# Substitutions in a nanobody designed against a Methanoperedenaceae cytoplasmic protein

The starting design is a nanobody (VHH) for which modelling finds no reliable placement on its target, a cytoplasmic protein from Candidatus Methanoperedenaceae, or possibly one domain of it. All structures and effects described here are computed, and real binding may differ.

Target sequence: MPVLKDIKQTIPELKPLLENDKVRLLDFKLQPGKKTAQHSHPDTAVYALNDQKLRFILPDDETKVVELKLGQAIWINAETHVVENIGKTEARGVVIELKK

Starting nanobody sequence: QVQLQESGGGLVQPGGSLRLSCSASGSTLIPNLMGWYRQALGKQRELVANIKIDGTIDYIDSVKGRFTISRDNAKNMVYLQMNSLKPEDTAVYFCNAEVPIPGNPNIGKDYWGQGTQVTVSS

A model of the two together, with the target as the first chain:
Amino acid sequence: MPVLKDIKQTIPELKPLLENDKVRLLDFKLQPGKKTAQHSHPDTAVYALNDQKLRFILPDDETKVVELKLGQAIWINAETHVVENIGKTEARGVVIELKK
Amino acid sequence: QVQLQESGGGLVQPGGSLRLSCSASGSTLIPNLMGWYRQALGKQRELVANIKIDGTIDYIDSVKGRFTISRDNAKNMVYLQMNSLKPEDTAVYFCNAEVPIPGNPNIGKDYWGQGTQVTVSS
């Protein structure tokens, strides 16, 4: 099993907003051209706060492109990835991690 | 399974021209976006140009007016015409395609060719 860093302590791109025994909400910010460290999420909903285009890089080097418009939401099953902002502006969103 | 194959790279003098071609095979879905990236030795891969299925084109500033991207959907081809080449354009050029994932309109799979070397030397 790969050793994953605690993203809340080492990655300013994800800041806790609220946490209880059911959910953890995170504020997401990522500058154009930048990548996060590798991190893991449980099942997660993502709500876009602006138009954005991201590349998700998975541990097996598979990549996915996620393109969202302001106000769109997507579901992401539990996953380990690096997120790269391949758009031209800062990417903003709310990440809603589900517990259990 | 989409496969991308580049051709047209080579050695050229400054001020010269090259035309890169990329064929996409193995998919019944037309890519929403095709493009060219380049990676110079010791540098990160950077976008050069892309073209959407609707014809929308974007270029990095350093190549505007010198490079022209086009695509032929009937042949599943994308081209990069490179004029007025400079030593700074020396890099491996990679073809890229973003193909929609059925059932996931906001998520696409990202495909890359193996690259073709372009060398501009005096």
């Amino acid at each position: 099993m790969p050793v994953l860093k605690d993203i809340k302590q080492t990655i300013p791109e994800l800041k806790p907003l609220l946490e209880n025994d059911k959910v953890r909400l995170l504020d997401f910010k990522l500058q154009p051209g930048k990548k996060t460290a590798q991190h893991s999420h449980p099942d997660t909903a993502v709500y876009a706060l602006n138009d954005q285009k991201l590349r998700f890089i998975l541990p097996d080097d598979e990549t996915k492109v996620v393109e969202l418009k302001l106000g769109q939401a997507i579901w992401i099953n539990a996953e380990t990835h690096v997120v790269e902002n391949i758009g031209k502006t800062e990417a903003r969103g709310v990440v809603i991690e589900l517990k259990k | 399974q989409v496969q991308l194959q580049e051709s047209g790279g080579g050695l050229v003098q400054p001020g010269g021209s090259l035309r890169l071609s990329c064929s996409a095979s193995g998919s019944t879905l037309i890519p929403n976006l095709m493009g060219w990236y380049r990676q110079a030795l010791g540098k990160q891969r950077e976008l050069v140009a892309n073209i959407k299925i609707d014809g929308t084109i974007d270029y990095i500033d350093s190549v505007k007016g010198r490079f022209t991207i086009s695509r032929d959907n009937a042949k599943n081809m994308v081209y990069l015409q490179m004029n007025s080449l400079k030593p700074e354009d020396t890099a491996v050029y990679f073809c890229n395609a973003e193909v929609p994932i059925p059932g996931n309109p906001n998520i696409g799979k990202d495909y890359w060719g193996q690259g073709t070397q372009v060398t501009v030397s005096s």

Residues are numbered sequentially along each chain, not by an antibody scheme. Each candidate is built on and compared with the parent, the best design up to that point.

## 1. D58G+N106S

Consider D58G+N106S: relative to the parent, predicted affinity is lowered. The substitutions remove a negative charge from CDR2 and shorten a polar side chain in CDR3. Neither design settles into a defined pose, so contacts cannot explain the decline. Both substitutions are dropped.

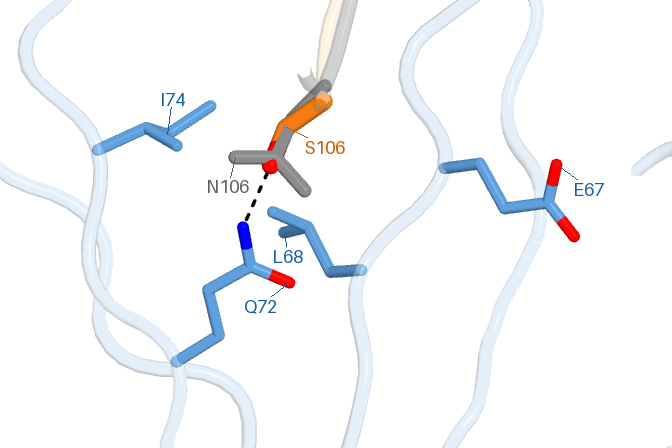
N106S near target E67, L68, Q72 and I74, with the old side chain in gray, the new one in orange and target residues in blue. Throughout, dashed lines are the polar contacts of just the one model drawn; the discussion ignores those that don't recur across predictions.

## 2. D110E

Predicted binding strength for the D110E variant is far higher than for the parent. With aspartate at this CDR3 position, the nanobody has no reliable placement. Glutamate forms a salt bridge with target R55 and lies against R55, T63 and V65. It also hydrogen-bonds to T63, including backbone to backbone.

The extra methylene probably lets the carboxylate reach R55 while the main chain stays aligned with the target strand. This candidate becomes the parent.

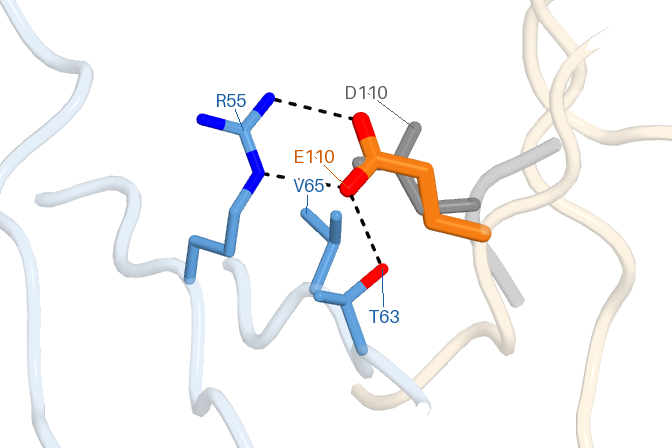
D110E with target R55, T63 and V65.

## 3. E98Y

The E98Y variant is predicted to bind much less strongly than the parent. E98, in CDR3, forms a salt bridge with target K53 and rests against V65. Tyrosine is bulkier and uncharged, and the pose becomes uncertain, plausibly because K53 loses its partner. E98 stays.

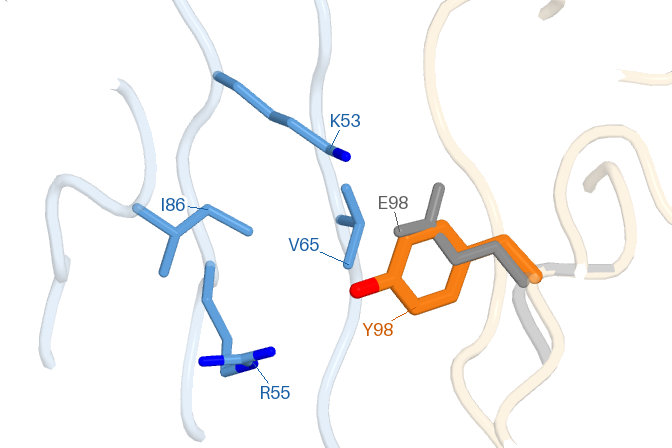
E98Y with target K53, R55, V65 and I86.

## 4. E98D

Given E98D, the nanobody is expected to bind much worse. Aspartate keeps the charge and the contact with target V65, but the salt bridge to K53 disappears. The shorter side chain apparently cannot reach the lysine, so glutamate is retained.

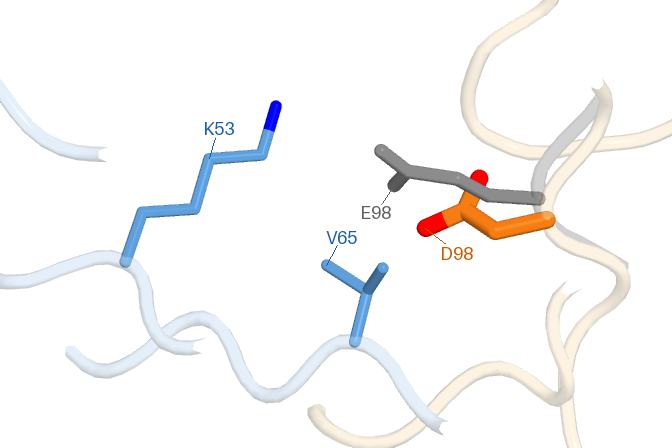
E98D with target K53 and V65.

## 5. E110W

In the modelled complex, the E110W variant binds far less favorably than the parent. A large, neutral indole cannot reproduce the glutamate's salt bridge to target R55, and the nanobody no longer has a dependable placement. The substitution is discarded.

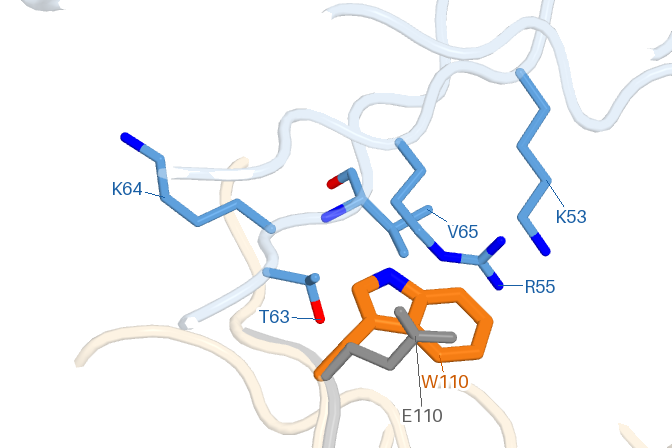
E110W laid onto the parent's pose, with target K53, R55, T63, K64 and V65.

## 6. D58E+K109R

For the D58E+K109R variant, the predicted strength of binding persists at about the parent's level. In CDR2, D58 only grazes target K88, whereas the longer E58 forms a salt bridge with it. In CDR3, R109 preserves the lysine's salt bridge to target E62 but loses its close packing there.

A gain and a loss may cancel, or both may be minor. The parent is unchanged.

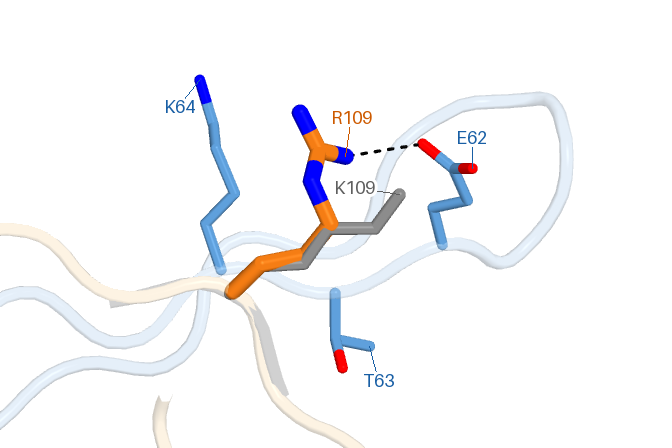
K109R with target E62, T63 and K64.

## 7. I101Y

Consider I101Y: modelled affinity is neither clearly raised nor lowered. I101, in CDR3, lies against target K64. Tyrosine keeps that contact and adds a hydrogen bond to E62, which may gain little because it replaces bonds to water. I101 remains.

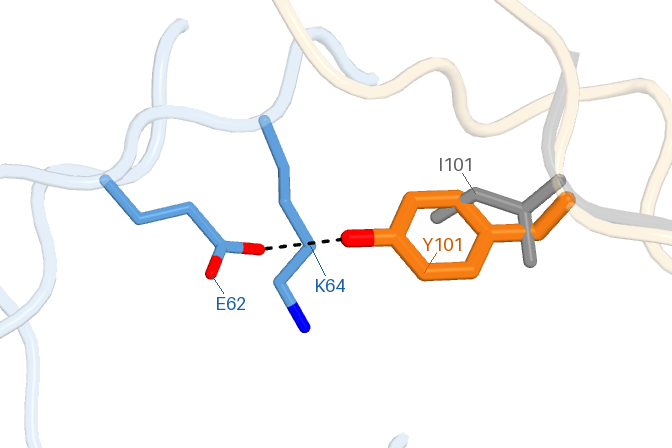
I101Y with target E62 and K64.

## 8. E110L

Computed binding strength for the E110L variant is far lower than for the parent. Leucine could in principle suit target V65, but it offers no charge to R55 and no polar side chain to T63. The defined pose is lost, and the candidate is set aside.

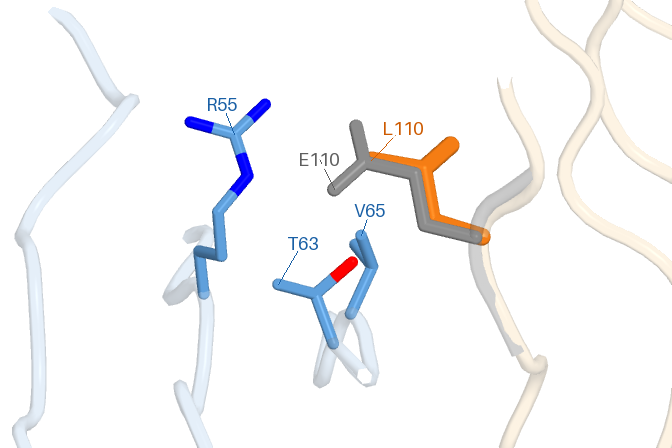
E110L laid onto the parent's pose, with target R55, T63 and V65.

## 9. I101V

The I101V variant is predicted to bind about as strongly as the parent. The smaller valine loses the contact with target K64, and nanobody I107 also stops resting against target V66. Together with I101Y, this suggests that position 101 contributes little. The parent is kept.

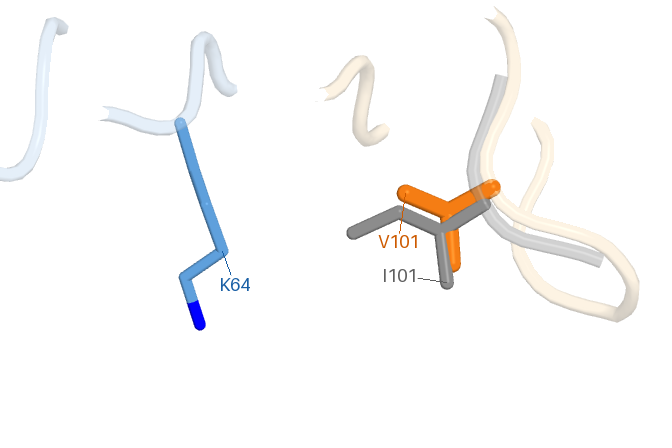
I101V with target K64.

## 10. E110F

With E110F, the nanobody is expected to bind much worse. An aromatic ring can stack against arginine, but here it does not appear to replace the glutamate's ion pair with target R55. No reliable pose emerges, and E110 stays.

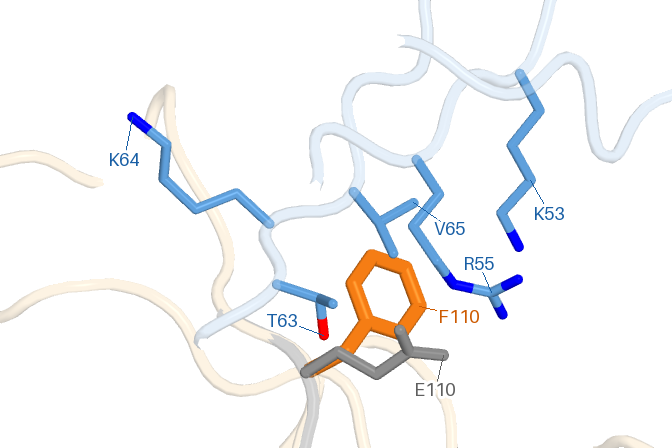
E110F laid onto the parent's pose, with target K53, R55, T63, K64 and V65.

## 11. E110M

Modelled with the target, the E110M variant binds far less favorably than the parent. Methionine is flexible and close to glutamate in length, yet the placement again becomes uncertain. This points to the missing carboxylate, beyond any problem of bulk. The substitution is not adopted.

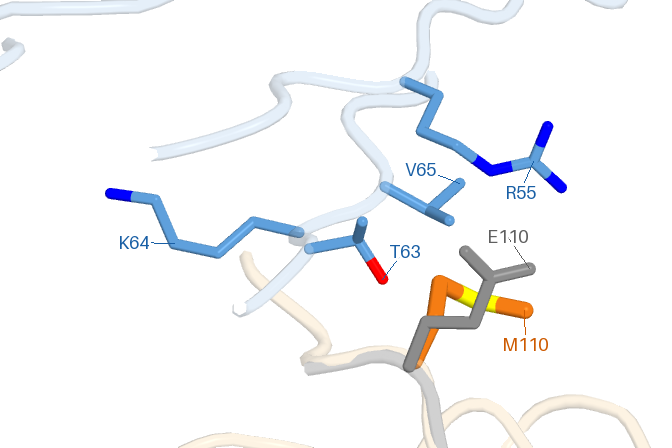
E110M laid onto the parent's pose, with target R55, T63, K64 and V65.

## 12. E110Y

For the E110Y variant, predicted binding strength shrinks sharply. The tyrosine hydroxyl can form hydrogen bonds, but it sits on a rigid ring and brings no negative charge to target R55. The nanobody loses its settled position, and glutamate is kept.

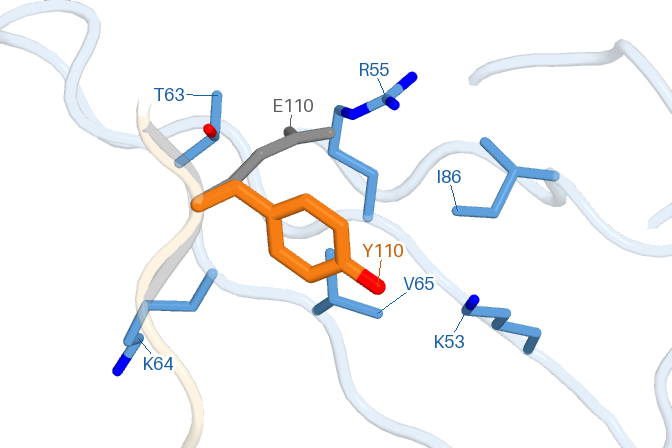
E110Y laid onto the parent's pose, with target K53, R55, T63, K64, V65 and I86.

## 13. E98F+E110W

Consider E98F+E110W: predicted affinity is greatly lowered. Neutral rings replace the acidic partners of target K53 and R55, and no defined pose remains. E110W is already damaging alone, so this candidate does not reveal the effect of E98F. Neither is carried forward.

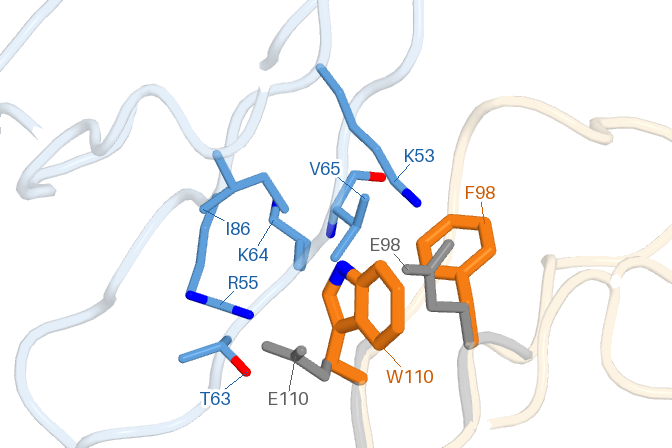
E98F+E110W laid onto the parent's pose, with target K53, R55, T63, K64, V65 and I86.

## 14. E98K

Modelled binding strength for the E98K variant is far below the parent's. Lysine removes the salt bridge to target K53 and puts a positive charge where that residue would likely repel it. The pose becomes unreliable, and the candidate is dropped.

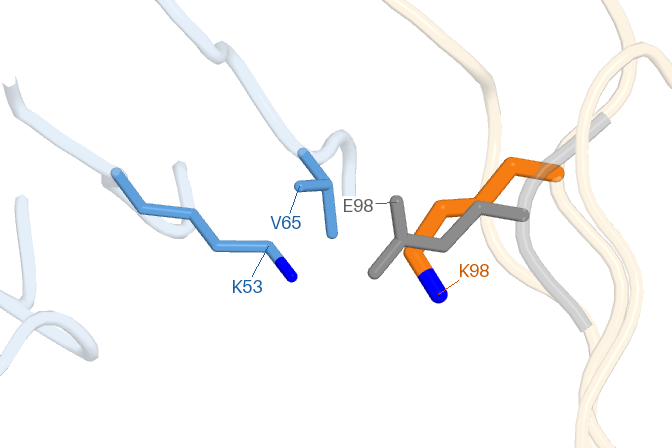
E98K with target K53 and V65.

## 15. E98F

The E98F variant is predicted to bind much less strongly than the parent, and it has no dependable placement. Phenylalanine offers a nonpolar surface for target V65 but cannot form a salt bridge with K53. That missing bridge is common to every replacement of E98 and probably explains the losses. E98 is retained.

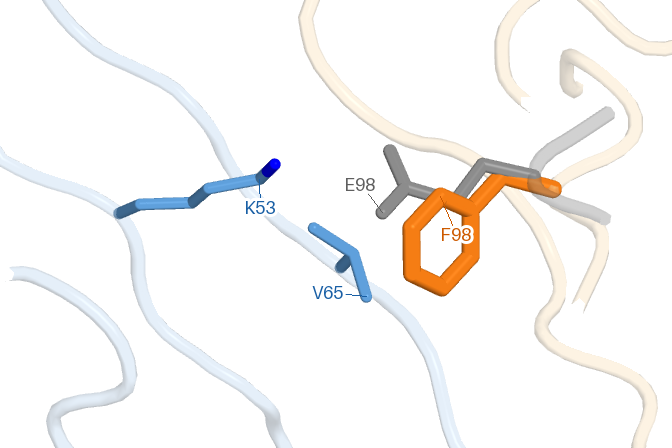
E98F with target K53 and V65.

## 16. G108S

Given G108S, the nanobody is expected to bind better. Glycine and serine at this CDR3 position make the same main-chain hydrogen bond with target V65, so the contacts do not explain the gain. One possibility is that replacing flexible glycine helps hold the loop in an extended shape. This candidate becomes the parent.

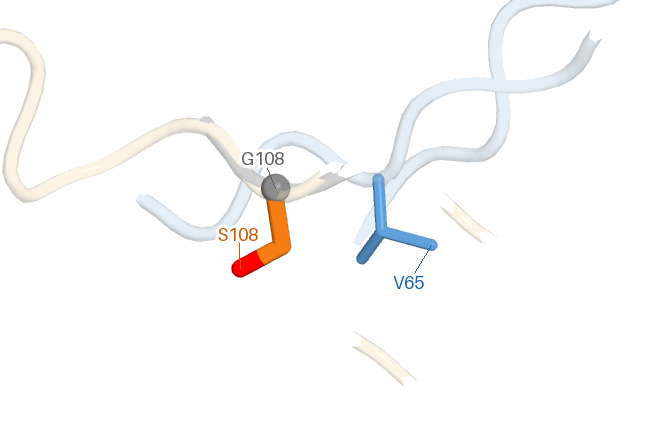
G108S with target V65.

## 17. I30T

In the modelled complex, the I30T variant binds about as favorably as the parent. Neither isoleucine nor the more polar threonine at this CDR1 position makes lasting contact with the target, which fits the neutral result. I30 stays.

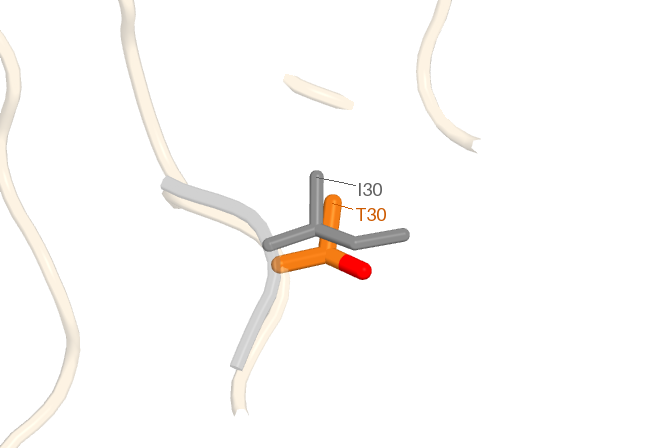
I30T, with no target residue close enough to be drawn.

## 18. N104Q+S108R

For the N104Q+S108R variant, the predicted strength of binding grows. CDR3 position 104 makes no consistent target contact before or after. R108 keeps the serine's main-chain bond with target V65 and adds a salt bridge to E67, although it also comes close to the positively charged K53.

The new bridge is a plausible source of the gain, but neither substitution is tested alone. Both are carried forward.

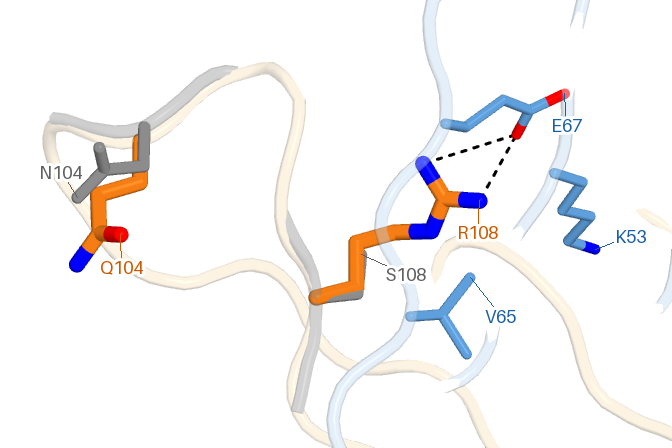
N104Q+S108R with target K53, V65 and E67.

## The resulting design

The best design overall is candidate 18, which differs from the start by N104Q+G108R+D110E. It is predicted to bind far better than the starting nanobody, and its interface is modelled with confidence.

Final nanobody sequence: QVQLQESGGGLVQPGGSLRLSCSASGSTLIPNLMGWYRQALGKQRELVANIKIDGTIDYIDSVKGRFTISRDNAKNMVYLQMNSLKPEDTAVYFCNAEVPIPGQPNIRKEYWGQGTQVTVSS

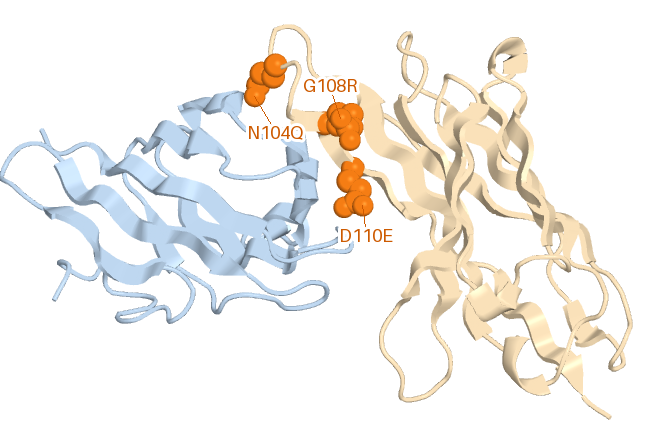
The whole final complex, with the target in pale blue, the nanobody in pale orange and side chains that differ from the start as orange spheres.

## What the target wants from a binder

The predictions favor a CDR3 that runs alongside the target strand spanning E62 to L68. Nanobody N106, R108 and E110 pair through their backbones with target E67, V65 and T63, respectively. Around this pairing, N106 hydrogen-bonds to target Q72 and lies against L68 and I74, while I107 rests against K64 and V66.

The clearest preference is for glutamate at nanobody positions 98 and 110, facing target K53 and R55. Both charge and reach appear necessary. Aspartate and the aromatic residues tested are strongly disfavored at both positions, as are leucine and methionine at 110 and lysine at 98. Framework residues also engage target R55, Y37 through a hydrogen bond and W112 through packing.

Elsewhere, the modelled interface matches charges: K109 meets target E62, R108 meets E67, and D58 forms a salt bridge with K88 in a target loop. At position 108, serine is favored over glycine, and arginine does better still when accompanied by N104Q. Positions 30 and 101 tolerate the substitutions tested, and an added polar contact, as with I101Y, does not necessarily improve predicted binding.